Engineer: The target is the endoribonuclease YbeY from Chloroflexota: MSYEIFIHADPRYHHKIHDLEMIADTALHYLHAQPGDLTLVLADNETIQQLNNEFAGVNQPTDVLSFPNGDTDVETDRTYYGDIVLSIPFAEEQAREAGHSLKDELTLLILHGILHLLGFEHSDNRERQEMWSLQDEILAHLGSKITSPR

The starting binder is a nanobody: QVQLQESGGGLVQPGGSLRLSCAASGFTLSSYAISWVRQAPGEGREWVSYIFGGAGLKYYADSVKGRFTIARDNVKNTLYLLMDSLKSDDTAVYYCARVNGKIVIVGEPFPDHVWGQGTQVTVSS

A model of the two together, with the target as the first chain:
């Protein structure tokens, strides 16, 4: 009864979904999150740009957006944490620029998205350091050698 | 007790408009991917539109893009399909469906949906 991780993917990215469920599940367990569900959305730059514009007033693509929810599903009595929308092409470019794999990049973005769904912020220096420290701990737990970007 | 109930179908002239409703009970609509799917006489089922998540991310089939609008009222737990500029090719039974799979490929039919009973839309010239 811990967590259900749903994946909604643009057809172009079906082959890129390996292990994403496990990454999100592991992060939630590490953080001792209450039982609940979330959706990972694999999208393109156009889709995430439209969302970024609609919800944040920023008409540009980005790597990840988080949409917290918190509603309880009356069928299951489970909390829905929300959606994490990832742009695969944006993440591919960032991974290339950073010199690491797409899987490592998606791991980082998913961790970042989950921390935001759980209410972590980085609006000041202390909050940024706390969030980055948690991300680094979880990355190490997953066996990744990368560290959080600032 | 999970149920979907469509309404709002009917007979309309080409160029006309209809609003379909899908009342959901027994589950929270914003926690699932929900779609409109249609089936014309003698045809397979064709997905029409799809909305999911708290953000309400929306997708449309090319055949209806620009003419149909999917909408969701989370307070009423109700899904809508606003259909404008209707053509004879839009004649079909329209179903709302809840996607139950853990992995969803946008725009593809999924056999394990929870389905409503359907509402008939007839565009007669």
């Amino acid at each position: 009864m811990s967590y259900e991780i749903f994946i909604h993917a643009d057809p172009r990215y079906h082959h890129k979904i390996h292990d994403l469920e496990m990454i999100a599940d592991t992060a939630l367990h590490y953080l001792h999150a209450q039982p609940g569900d979330l959706t990972l959305v694999l999208a393109d730059n156009e889709t995430i740009q439209q969302l970024n514009n609609e919800f944040a007033g920023v008409n540009q693509p980005t790597d990840v957006l988080s949409f917290p929810n918190g509603d309880t599903d009356v069928e299951t009595d489970r909390t829905y944490y929300g959606d994490i929308v990832l742009s695969i092409p944006f993440a591919e470019e960032q991974a290339r620029e950073a010199g690491h794999s797409l899987k490592d990049e998606l791991t980082l973005l998913i961790l970042h998205g989950i921390l935001h769904l759980l209410g972590f912020e980085h609006s000041d220096n202390r909050e940024r350091q706390e969030m980055w420290s948690l991300q680094d701990e979880i990355l190490a737990h997953l066996g990744s050698k990368i560290t959080s970007p600032r | 007790q999970v149920q979907l109930q469509e309404s709002g179908g009917g007979l309309v002239q080409p160029g006309g408009s209809l609003r379909l409703s899908c009342a959901a009970s027994g589950f929270t609509l914003s926690s699932y991917a929900i779609s409109w799917v249609r089936q014309a006489p003698g045809e397979g089922r064709e997905w029409v539109s799809y909305i999911f998540g708290g953000a309400g991310l929306k997708y449309y089939a090319d055949s209806v893009k620009g003419r149909f609008t999917i909408a969701r009222d989370n307070v009423k737990n109700t899904l809508y399909l606003l259909m404008d500029s209707l053509k004879s090719d839009d004649t079909a039974v329209y179903y709302c469906a809840r996607v139950n799979g853990k992995i969803v490929i946008v725009g593809e039919p999924f056999p394990d949906h929870v389905w409503g009973q359907g509402t008939q839309v007839t565009v007669s010239s």

Where do they meet?

Analyst: With both chains numbered sequentially, the binder's CDR3 pairs backbone to backbone with the target strand spanning I7 to A9. CDR2 lies against target H8, F67 and D83, while CDR1 reaches the loop carrying D73 and E75. All structures and binding outcomes here are computed, not measured.

Engineer: What about binder A to M at position 55 with V to G at position 106?

Analyst: A55 rests on target F67 and bonds to D83 through its backbone, while V106 pairs with target A9. Predicted binding is sharply reduced, with no reliable pose. Methionine may crowd the site, or glycine may loosen the strand pairing.

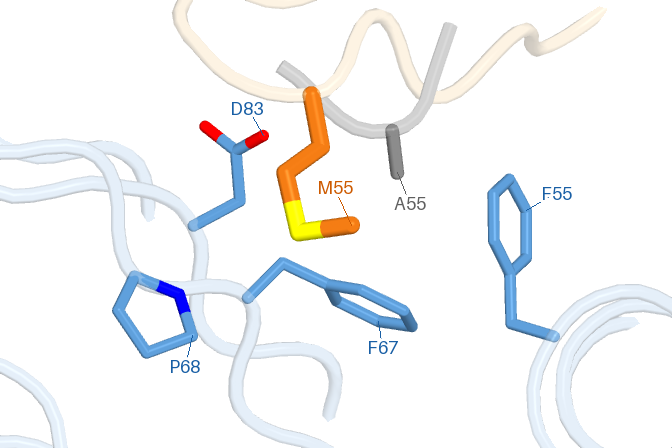
A to M at position 55, old side chain gray and new orange, with target F55, F67 and D83 in blue. Throughout, dashed lines are the polar contacts of just the one model drawn; a bond that most other predictions lack is treated as absent in the text.

Engineer: And A to L at position 33 with G to N at position 54?

Analyst: A33 grazes target H8, and G54's backbone bonds to target D83. Predicted binding is essentially unchanged, so the start remains the running best. N54 adds hydrogen bonds to target N69 and the P68 backbone, perhaps offset by binder T28 losing target T72 and D73.

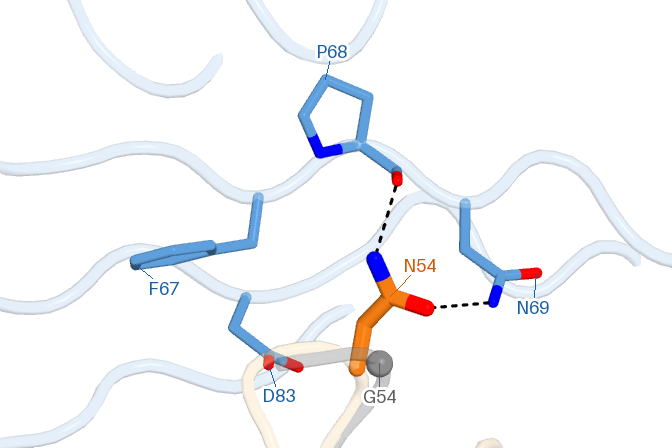
G to N at position 54, near target P68, N69 and D83.

Engineer: G to H at position 53?

Analyst: The glycine scarcely reaches target D83. This mutant comes out about level in the prediction and is not kept. Histidine meets target F6 and Y80 and hydrogen-bonds to T39, but binder G54 loses its bond to target D83, possibly an even trade.

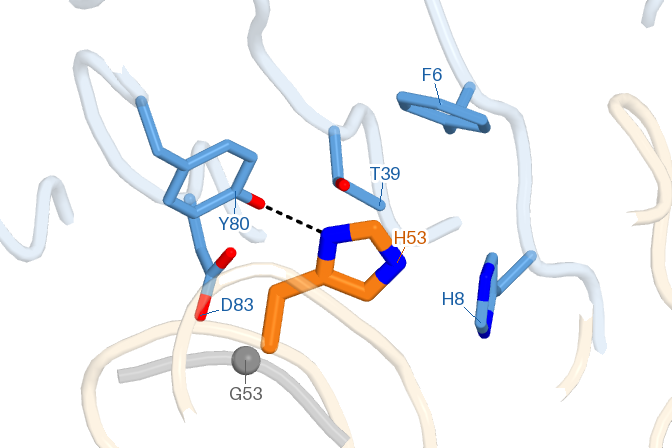
G to H at position 53, with target F6, T39 and Y80.

Engineer: How does G to V at position 54 fare?

Analyst: Glycine offers only that backbone bond to target D83. Predicted binding is improved, making this the running best. Valine keeps the bond and nestles against target F67, N69 and D83, although binder T28 again loses contacts. A compact nonpolar group probably suits the F67 ring better than asparagine does.

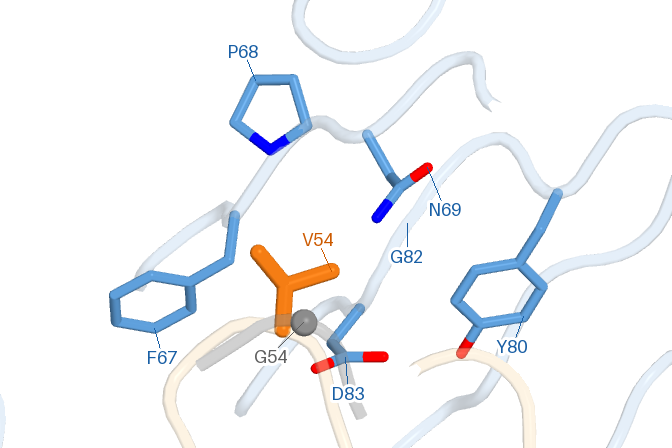
G to V at position 54, among target F67, N69 and D83.

Engineer: S to N at position 31 with A to S at position 55?

Analyst: S31 brushes target D73, and A55 lies against target F55 and F67. The pair comes out ahead in the prediction and is carried forward. N31 hydrogen-bonds to target N69 and D73, while S55 touches target L51 and F67. The amide's longer reach may help, but neither replacement is isolated.

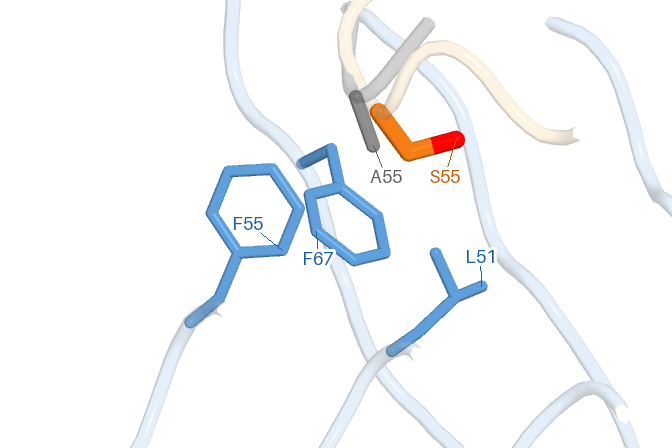
A to S at position 55, beside target L51, F55 and F67.

Engineer: Consider K to Y at position 102 with I to E at position 105.

Analyst: K102 forms salt bridges with target E4 and E21 and pairs with I7. I105 sits against target P11 and H14. Predicted binding falls steeply, and no dependable pose emerges. Removing a positive charge and adding a negative one probably suits this acidic neighborhood poorly.

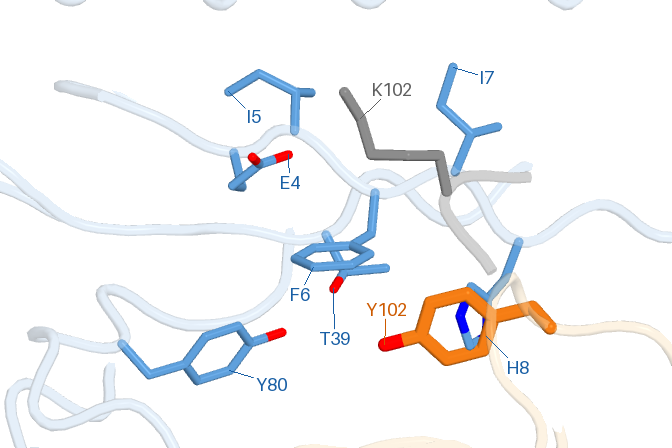
K to Y at position 102, overlaid on the earlier pose near target E4, F6 and I7.

Engineer: G to N at position 101?

Analyst: G101 only skims target F6. The replacement is expected to hurt. Asparagine also just skims F6, and binder V54 and S55 actually gain contacts, so the contacts do not explain the loss.

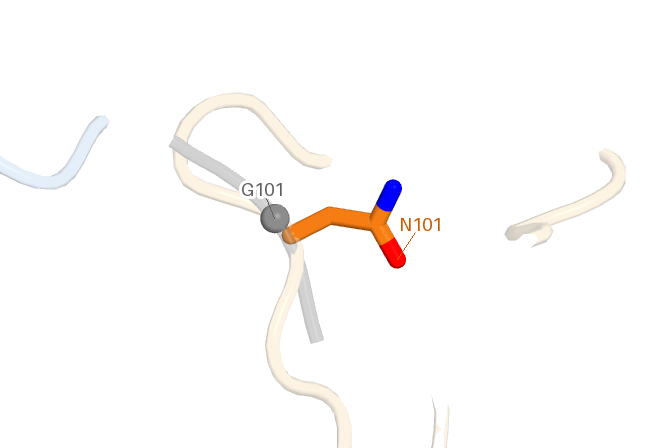
G to N at position 101, with no target residue close enough to draw.

Engineer: What about Y to S at position 50 with R to N at position 98?

Analyst: Y50 hydrogen-bonds to target H8, and R98 forms a salt bridge with target E75. The mutant comes out far behind in the prediction, without a trustworthy pose. The shorter side chains probably cannot reach those partners, though either could be responsible.

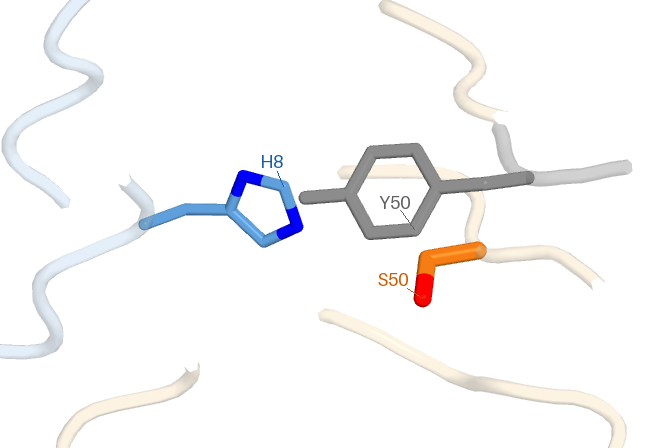
Y to S at position 50, beside target H8.

Engineer: V to G at position 54 with V to I at position 104?

Analyst: V54 leans on target F67 and N69, while V104 pairs with target I7 and A9 and touches H8. Predicted binding is greatly reduced. Isoleucine retains valine's contacts, whereas glycine keeps only the backbone bond to target D83. Lost packing is a likely cause, though isoleucine's bulk may contribute.

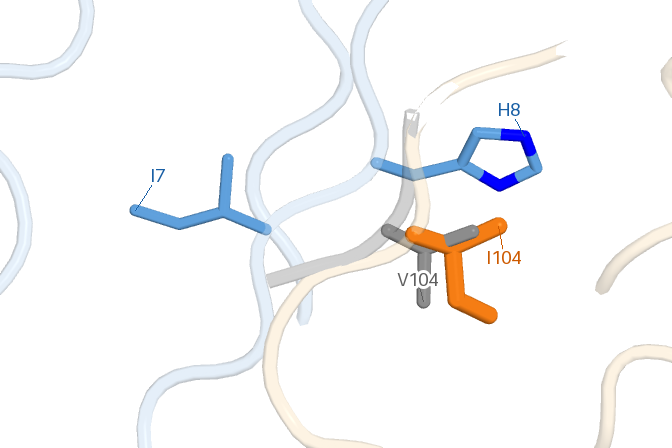
V to I at position 104, with target I7 and H8.

Engineer: Take A to L at position 33, F to I at position 52 and G to N at position 101.

Analyst: A33 and G101 graze target H8 and F6 respectively, and F52 covers target H8, T39, V41 and D83. Predicted binding is improved, and all three join the running best. I52 touches only H8, but binder Y50, V54 and S55 gain contacts with target H8, Y80 and D83 respectively. Perhaps the smaller residue lets CDR2 settle. Since N101 is unfavorable alone, it may just be carried along.

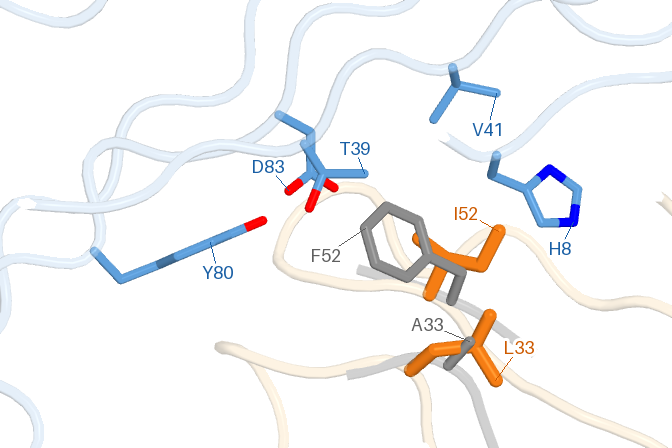
F to I at position 52 and A to L at position 33, near target H8, T39 and V41.

Engineer: G to L at position 26, I to T at position 52 and L to F at position 57?

Analyst: G26 brushes target V74 and E75, I52 meets target H8, and L57 rests on target T47 and L51. This combination is expected to hurt badly. F57 loses L51, and binder Y50 and Y59 both leave H8, although T52 still touches it. That suggests a disturbed CDR2 fit.

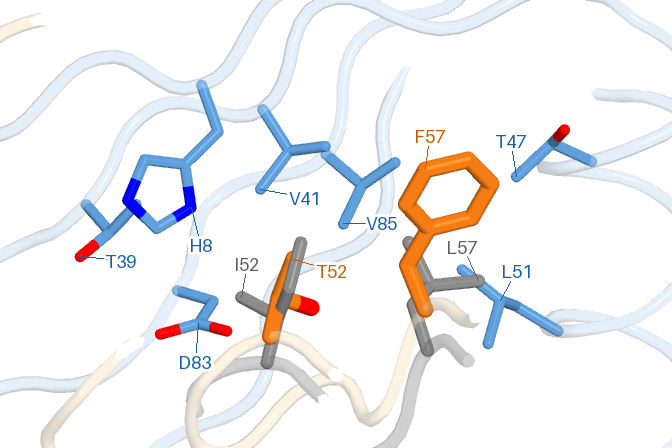
L to F at position 57 and I to T at position 52, with target H8, T47 and L51.

Engineer: And Y to F at position 59 with N to E at position 100?

Analyst: Y59 lies against target H8, and N100 hardly reaches target F6. Predicted binding is about unchanged, so neither is kept. F59 still meets H8, suggesting the hydroxyl is dispensable. Binder R98 loses its salt bridge to target E75, which may therefore matter little.

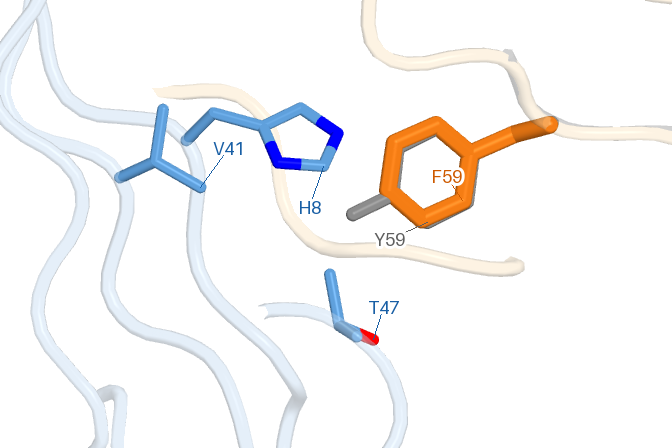
Y to F at position 59, near target H8, V41 and T47.

Engineer: Y to H at position 32, S to T at position 55 and V to P at position 106?

Analyst: Y32, S55 and V106 hydrogen-bond to target D73, D83 and A9 respectively. The mutant comes out behind in the prediction. H32 has no lasting contact, while T55 keeps serine's bonds. Proline touches target H8 and P11 but, lacking an amide hydrogen, loses the A9 pairing, a plausible cause.

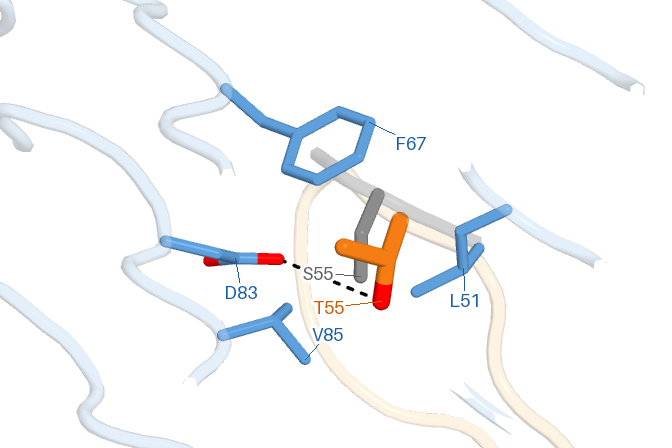
S to T at position 55, among target L51, F67 and D83.

Engineer: Y to H at position 32, I to V at position 34 and H to V at position 113?

Analyst: Only Y32 has a steady partner, target D73. Predicted binding is improved, and this becomes the running best. None of the new residues holds a target contact, leaving the gain unexplained. It does suggest H32 is not the previous mutant's main problem.

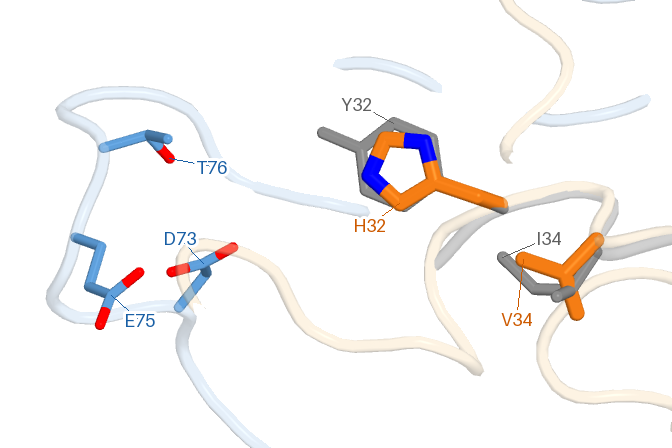
Y to H at position 32 and I to V at position 34, with target D73, E75 and T76.

Engineer: N to Y at position 31, L to P at position 33 and I to P at position 105?

Analyst: N31 bonds to target N69 and touches Y80, L33 skims target H8, and I105 meets target P11 and H14. Predicted binding is strongly reduced. Y31 keeps the bond and adds packing, and P33 rests on H8, but P105 loses P11. The prolines may distort the backbone, particularly in CDR3's paired stretch.

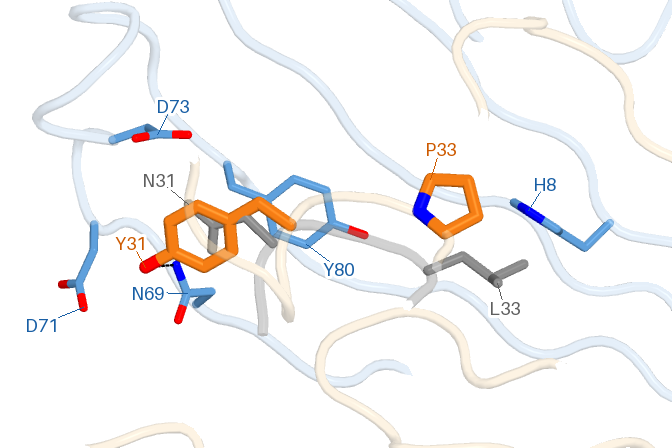
N to Y at position 31 and L to P at position 33, near target H8, N69 and Y80.

Engineer: Which design ranks highest overall?

Analyst: The one carrying N31, H32, L33, V34, I52, V54, S55, N101 and V113. It comes out far ahead of the start in the prediction, with a confidently modelled interface: QVQLQESGGGLVQPGGSLRLSCAASGFTLSNHLVSWVRQAPGEGREWVSYIIGVSGLKYYADSVKGRFTIARDNVKNTLYLLMDSLKSDDTAVYYCARVNNKIVIVGEPFPDVVWGQGTQVTVSS

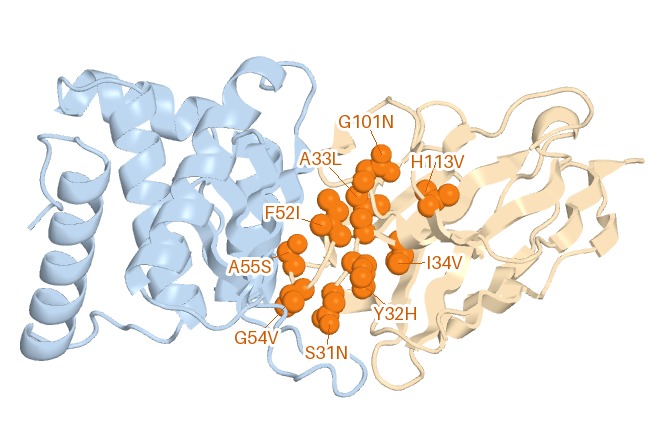
The final complex, target pale blue and binder pale orange, with side chains that differ from the start as orange spheres.

Engineer: What does this target want from a binder?

Analyst: The predictions favor a CDR3 whose backbone at 102, 104 and 106 pairs with target I7 and A9, with a positive charge at 102 for target E4 and E21 and nonpolar side chains from 103 to 106. Around target H8, they favor binder Y50, a modest hydrophobic residue at 52 and a ring at 59. They also favor valine at 54 and a small residue at 55 by target F67 and D83, leucine at 57 against target T47 and L51, and a hydrogen-bonding residue at 31 for target N69.

They argue against glycine or proline in the paired stretch, an acid at 105, shortening Y50, and extra bulk at 55 or 57, though these cautions all rest on combined replacements.